Interviewer: The target is a periplasmic protein from Pseudomonadota, possibly a single domain of it: MNIRTAFALCAIALSAAAAAYAKEIKIDANNTPYSEADAQKLAATAVGMGVKEPISLNGGSGSITVSGSSATQCVFKVGNGGALQIQGLNCK

The starting binder is a nanobody, numbered sequentially along its chain: QVQLQESGGGLVQAGGSLRLSCAASRSDFRMILVNWYRQPPGMQRELVATIISSDRTSYADSVKGRFTISRDRARNTVYLQMNSLKPEDTGVYYCNALLRRSGRNSAYNYWGQGTQVTVSS

The predicted pose of the binder on its target:
Amino acid sequence: MNIRTAFALCAIALSAAAAAYAKEIKIDANNTPYSEADAQKLAATAVGMGVKEPISLNGGSGSITVSGSSATQCVFKVGNGGALQIQGLNCK
Amino acid sequence: QVQLQESGGGLVQAGGSLRLSCAASRSDFRMILVNWYRQPPGMQRELVATIISSDRTSYADSVKGRFTISRDRARNTVYLQMNSLKPEDTGVYYCNALLRRSGRNSAYNYWGQGTQVTVSS
């Protein structure tokens, strides 16, 4: 459910430490076979590349297209198997 | 040509600490998604921790509260702080990262060669 590290980054003098709990990214559509945790990993990576919420994940053969409300769209290449293995990405 | 280089492994007694480092060999590459994996003796490689470019992190249940993944952007380095180590933490630790060259919109996955962590009882 939540992919969060509650207070693992907490330090008294951390002032700079991010809150231990990361906000979940809004995903409106997900037709991939991956878990919610893996969907969040894909979405968060794409947001870091400029894709904006809400996020859509669209699975293909060996690829996941991640898009949102911005013009930026990212395609991830992924490995075979049950666990998410990201081999690369290309955003335009 | 870019490579990932791990360091910081070694032999430590149970209850001890180690800090692993993973760095890209070229400064014009950014690590946009970094995983630490480990491979215990005779077992399959398993995911330990992840940090994404936004500093969002996640951990395997077996290491939560004991391990902390973090990033130093100035040094282009990701760390895995491992505290309260147990013999079952023994294994080869691998850095795995999506690297993006500055000015490009693509990224590719790379693996480091691994660093041995041995926790004695």
């Amino acid at each position: 459910m939540n992919i969060r590290t509650a207070f693992a980054l907490c330090a008294i003098a951390l002032s700079a430490a991010a809150a231990a709990y990361a906000k979940e990214i809004k995903i409106d559509a997900n037709n991939t076979p991956y878990s919610e945790a893996d969907a969040q990993k894909l979405a968060a990576t794409a947001v870091g590349m400029g894709v904006k919420e809400p996020i859509s994940l669209n699975g293909g053969s060996g690829s996941i297209t991640v898009s949102g409300s911005s013009a930026t769209q990212c395609v991830f290449k992924v490995g075979n198997g049950g666990a998410l293995q990201i081999q690369g990405l290309n955003c335009k | 040509q870019v490579q990932l280089q791990e360091s910081g492994g070694g032999l430590v007694q149970a209850g001890g600490s180690l800090r692993l480092s993973c760095a890209a060999s070229r400064s014009d590459f950014r690590m946009i998604l970094v995983n630490w994996y480990r491979q215990p003796p005779g077992m399959q490689r398993e995911l330990v921790a992840t940090i994404i470019s936004s500093d969002r992190t996640s951990y395997a249940d077996s290491v939560k509260g004991r391990f902390t993944i973090s990033r130093d952007r100035a040094r282009n380095t990701v760390y895995l702080q491992m505290n309260s180590l147990k013999p079952e933490d023994t294994g080869v630790y691998y850095c795995n990262a999506l690297l993006r060259r500055s000015g490009r919109n693509s990224a590719y996955n790379y693996w480091g060669q691994g660093t041995q962590v041995t926790v004695s009882s």

Designer: The structures and binding effects here are model predictions, so experiments might show something different.

Interviewer: How does S102E with N109S in the binder change affinity for the target?

Designer: It is predicted to stay about the same, so the starting design remains our template. Binder position 102, in CDR3, has no steady target contact as either serine or glutamate. S109 keeps the backbone hydrogen bond and packing with target Q87 but loses asparagine's bond to the target's I86 backbone. Binder N35 also loses its bond to target K41, apparently at little net cost.

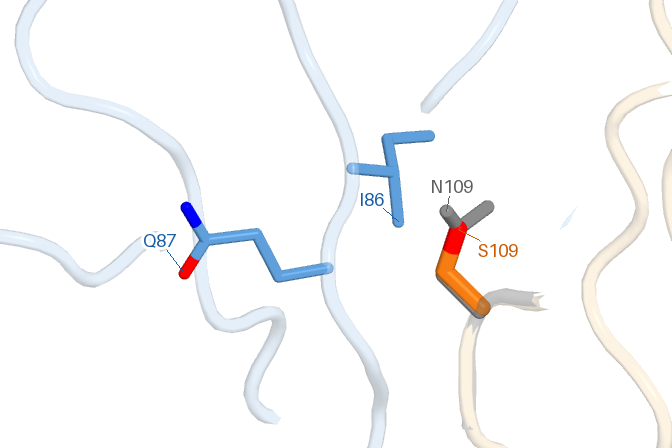
N109S beside target I86 and Q87, with the old side chain gray, the new one orange and the target residues blue. In every panel, a dashed line is a polar contact in that particular model; the description keeps to bonds found in a majority of the models.

Interviewer: R56L with N105R: keep or toss, binding-wise?

Designer: Keep; predicted binding improves, and this mutant becomes the template. In CDR2, R56 hydrogen-bonds to target Q40 and the K23 backbone, whereas leucine only grazes target A22 and A44. In CDR3, R105 retains the backbone pairing with target C91, adds another bond to that backbone, and lies against target C91 and K92. Arginine's reach may secure the end of this strand, though either mutation could supply the gain.

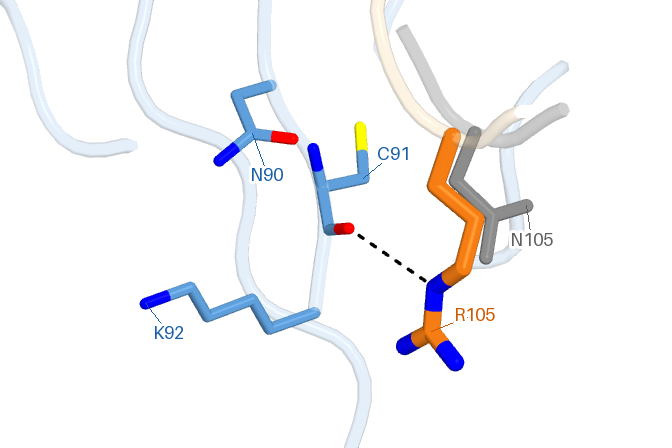
N105R with target N90, C91 and K92.

Interviewer: Is the I52Y, R105Y mutant predicted to strengthen or weaken binding?

Designer: It is predicted to weaken it greatly. Y52 still meets K41 and A44 on the target helix but loses T45. Binder L33, N35 and T50 lose contacts with target K41, while binder S53 and S54 gain bonds to the helix backbone, suggesting that the bulky ring changes how this face sits. Y105 keeps the backbone pairing with target C91 but lacks arginine's extra bond.

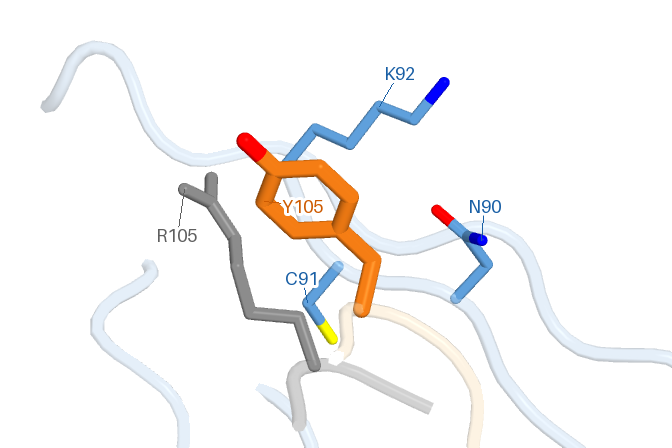
R105Y with target N90, C91 and K92.

Interviewer: What verdict would you give L98V with R100K?

Designer: Unfavourable; modelled binding goes down. Binder L98 rests against target I86 and G88, while the shorter valine reaches only I86. K100 touches target M49 just as arginine does. The hydrogen bonds from binder N35 to target K41 and from binder S106 to target N90 also disappear. Reduced packing at 98 is a plausible cause, but I can't separate the two mutations.

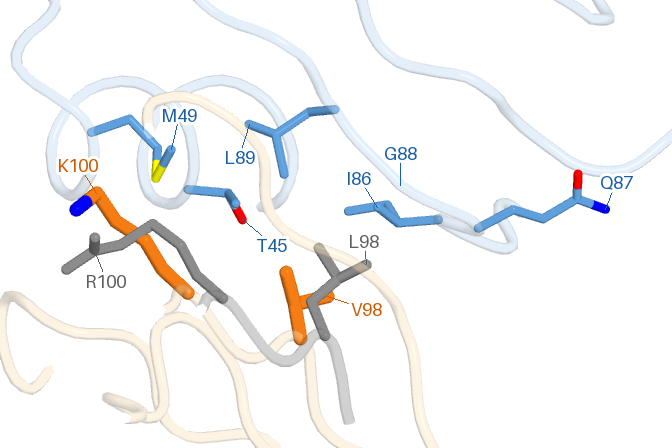
L98V and R100K near target M49, I86 and G88.

Interviewer: How does I52V with Y108E change affinity?

Designer: It is expected to raise it, and this mutant is the new template. V52 sits against target A44 and T45, giving up isoleucine's contact with K41, and binder L56 now meets target Q40. Position 108 only brushes target Q87 and G88 before and after. The smaller valine may fit the helix more comfortably, but the contacts don't clearly explain the gain.

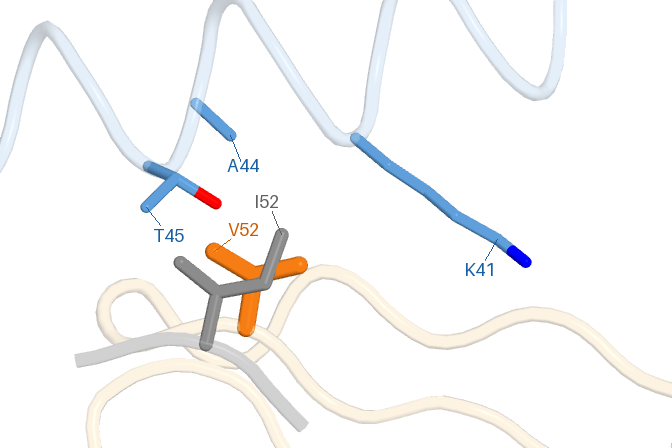
I52V with target K41, A44 and T45.

Interviewer: S106G with A107K: keep or toss?

Designer: Toss; predicted binding worsens sharply, and the binder adopts a different pose. Glycine loses serine's packing against target N90. Position 107 loses its backbone pairing with target L89, and the lysine engages target C91 instead. In the template, this stretch of CDR3 runs along the target strand, backbone to backbone, and a flexible glycine beside a long, charged residue may upset that alignment.

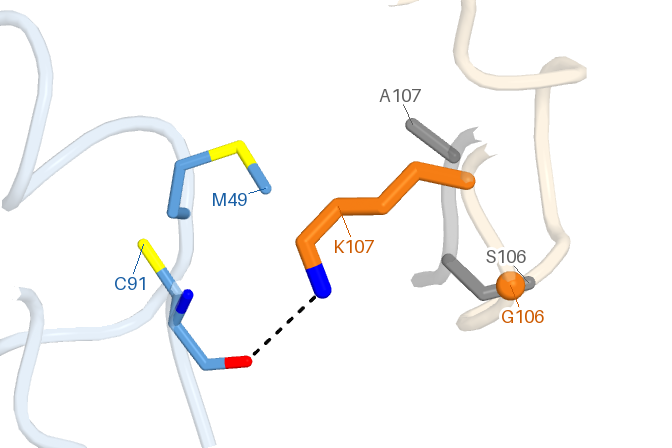
A107K and S106G near target M49 and C91, with the old binder laid onto the new pose.

Interviewer: Is T50N with R105H predicted to strengthen or weaken binding?

Designer: To weaken it, by a wide margin. Binder T50 both hydrogen-bonds to and packs against target K41, whereas asparagine hardly reaches it. H105 keeps only the backbone pairing with target C91, without arginine's additional bond and packing. Binder N35 regains its bond to K41, but that seems too little to offset losses at both helix and strand.

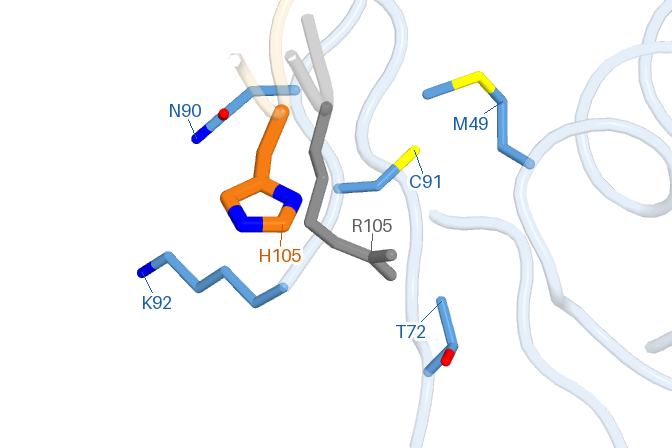
R105H near target N90, C91 and K92.

Interviewer: What is your verdict on V52Q with N109W?

Designer: Strongly unfavourable; computed binding falls a long way. The mutant has no reliable predicted placement, so I can't describe its new contacts. In the template, V52 fits against target A44 and T45, and N109 bonds to the backbones of target I86 and Q87. A longer polar residue at the first site or a large ring at the second might not fit.

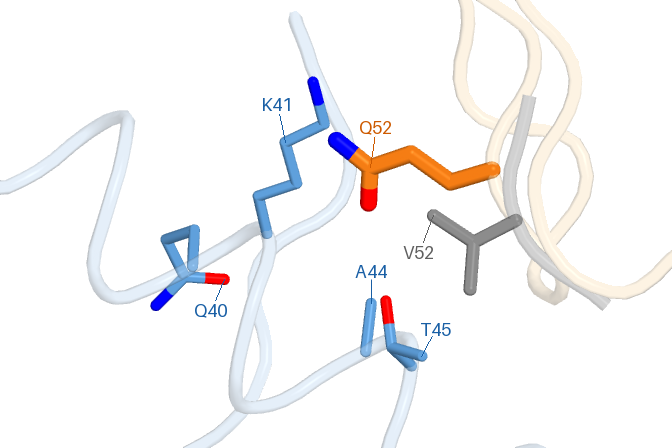
V52Q with target Q40, K41, A44 and T45.

Interviewer: How does S58D with N109S change affinity?

Designer: It is predicted to raise it, and both mutations enter the template. Binder S58 scarcely touches target K41, but aspartate packs against it and forms a salt bridge, despite the nearby negative charge of target D38. This time S109 preserves all of asparagine's contacts with target I86 and Q87. The new charge pair is an appealing explanation, although no mutant tests S58D alone.

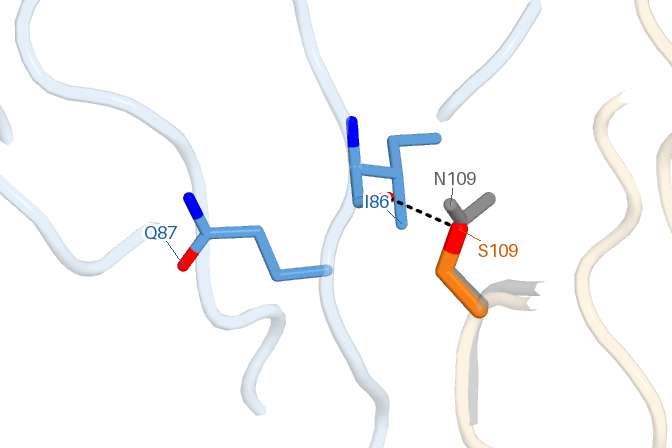
N109S with target I86 and Q87.

Interviewer: L33R with D58N: keep or toss?

Designer: Toss; modelled binding is far worse, and the binder's position is too uncertain to assign contacts. In the template, L33 lightly touches target K41, T45 and I86, so arginine would put a positive charge near that lysine. D58N also removes the charge that pairs with it. Both changes could make the binder less hospitable to K41.

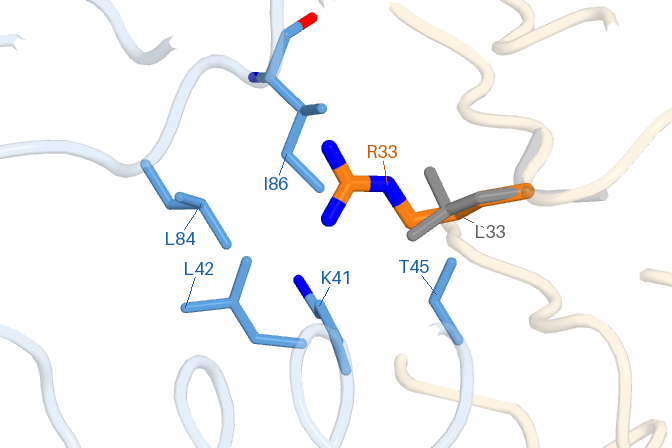
L33R near target K41, T45 and I86, with the mutant laid onto the template's pose.

Interviewer: Is the I32F, L56S mutant predicted to bind more strongly or more weakly?

Designer: Much more weakly, by prediction. In CDR1, phenylalanine trades isoleucine's contact with target T45 for target G48 and M49. Serine gives up leucine's packing against target Q40 and K41 and merely skims K23. Binder V52 also loses target T45, and binder L98 loses target L89. Together, the mutations appear to loosen the nonpolar cover over the helix.

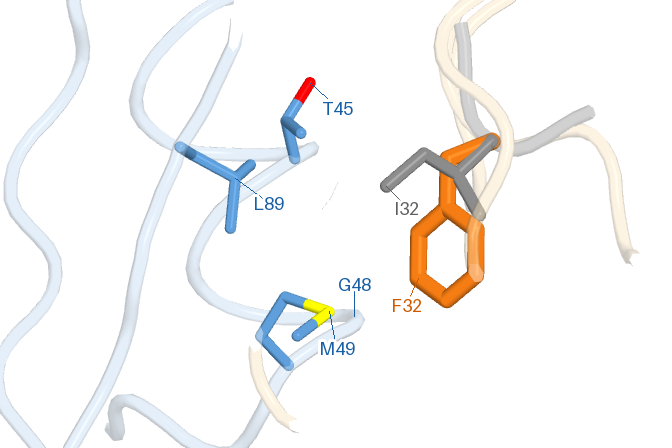
I32F with target T45, G48, M49 and L89.

Interviewer: What verdict would you give L98W with R105F?

Designer: Unfavourable; predicted binding drops steeply. Tryptophan keeps leucine's contacts with target I86, G88 and L89 and adds Q87. Yet binder A107 loses its backbone pairing with L89, and binder S109 its bond to I86. F105 retains the pairing with target C91 but loses arginine's packing there and its bond to the backbone of target M49. The rings may crowd CDR3 out of register with the strand, costing more than the added contact provides.

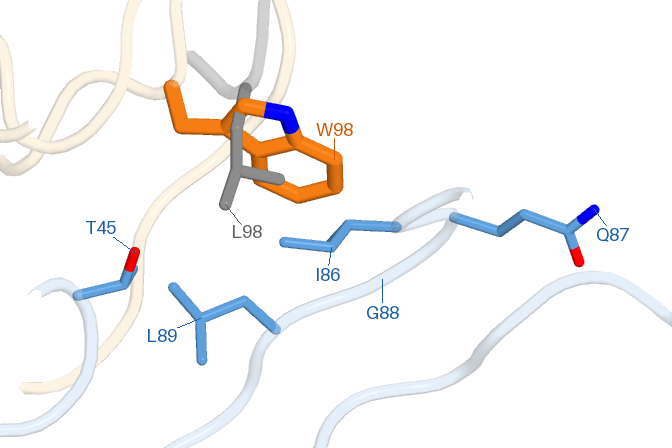
L98W near target I86, Q87, G88 and L89.

Interviewer: How does T50Q with R105L change affinity?

Designer: It is expected to lower it greatly. Q50 still bonds to and packs against target K41, but binder V52 loses target A44 and T45, and binder I32 loses T45 too. Perhaps the longer glutamine holds the helix farther away. L105 maintains the contacts with target C91, but its nonpolar side chain cannot replace arginine's bond to the target's M49 backbone.

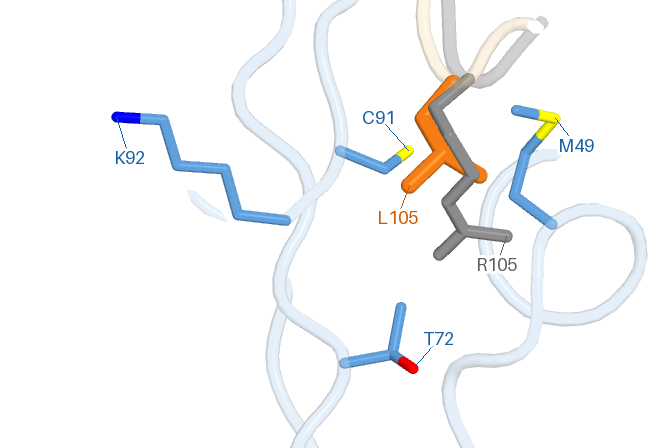
R105L with target M49, T72, C91 and K92.

Interviewer: I32K with S106G: keep or toss?

Designer: Toss; computed binding worsens. Binder I32 packs against target T45, whereas lysine makes only glancing contact with T45, G48 and M49. Glycine likewise reduces serine's packing against target N90 to a light touch. Both mutants containing S106G fare poorly, which hints that the serine matters, though each carries a second mutation.

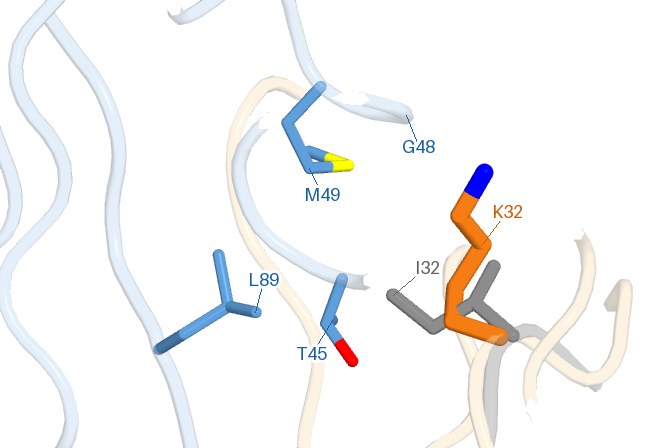
I32K with target T45, G48, M49 and L89.

Interviewer: Is T50N with V52I predicted to strengthen or weaken binding?

Designer: It is predicted to weaken it severely. N50 touches target K41 without threonine's hydrogen bond. In this template, V52 meets target K41, A44 and T45, but the restored isoleucine meets only A44. Binder I32 moves from target T45 to M49, and binder L33 and N35 pick up K41. Even small changes in shape here seem able to reseat the helix.

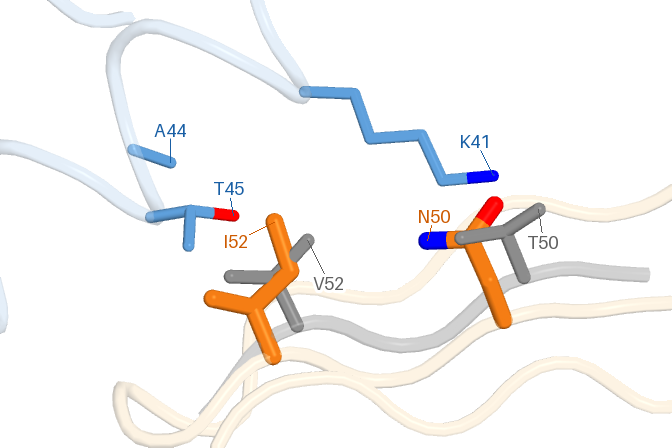
V52I and T50N with target K41, A44 and T45.

Interviewer: What is your verdict on T50F with A107W?

Designer: Very unfavourable; modelled binding goes far down, and the pose shifts. Phenylalanine lies against target K41 but lacks threonine's hydroxyl for hydrogen bonding. W107 keeps the backbone pairing with target L89 and adds packing against M49 and L89. Meanwhile, binder I32 loses target T45 and binder L56 loses target Q40, so the added bulk may displace existing contacts.

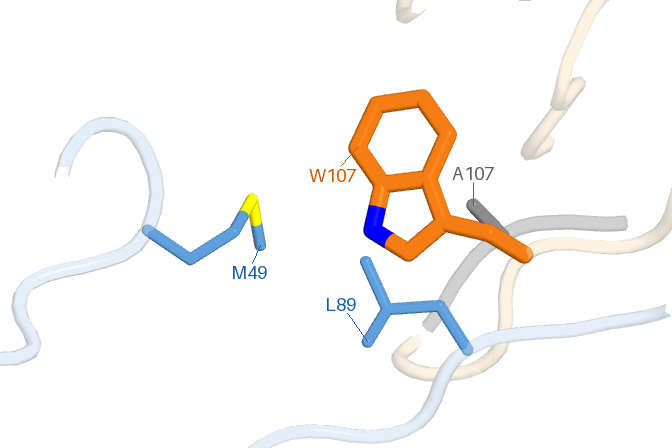
A107W with target M49 and L89.

Interviewer: Which design comes out best overall?

Designer: The template carrying I52V, R56L, S58D, N105R, Y108E and N109S, which is predicted to bind far better than the start, with a confidently modelled interface: QVQLQESGGGLVQAGGSLRLSCAASRSDFRMILVNWYRQPPGMQRELVATIVSSDLTDYADSVKGRFTISRDRARNTVYLQMNSLKPEDTGVYYCNALLRRSGRRSAESYWGQGTQVTVSS

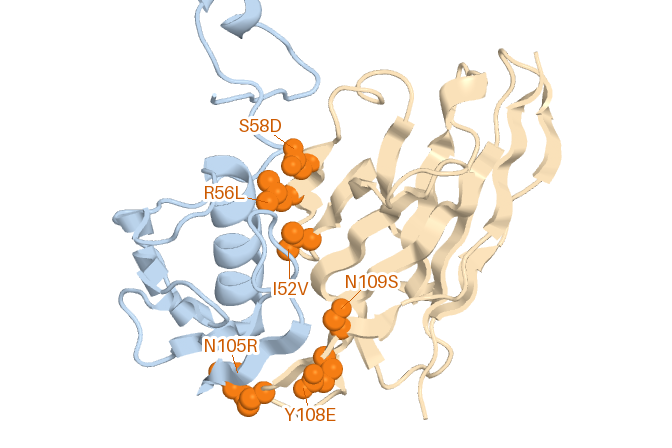
The whole final complex, with the target pale blue, the binder pale orange and the side chains that differ from the start as orange spheres.

Interviewer: What does this target want from a binder?

Designer: The predictions favor a close fit to both its helix and its strand, though paired mutations make each position's preference an inference. At the helix, they favor surrounding target K41 with a hydrogen-bonding threonine at binder position 50 and a negative charge at 58. Aliphatic side chains, the binder's I32, V52 and L56, cover target Q40, K41, A44 and T45.

Along the strand, they favor preserving the backbone bonds from binder positions 105, 107 and 109 to target C91, L89 and Q87. Arginine suits 105, where it adds a hydrogen bond, and small residues suit 106, 107 and 109. Binder L98 supplies nonpolar packing, while binder R100 rests against target M49.

They disfavor mutants that put aromatic bulk at binder positions 32, 50, 52, 98, 105, 107 or 109, positive charge at 32, 33 or 107, or glycine at 106. Extra contact at one spot seems a poor trade when it disturbs the helix packing or the strand pairing.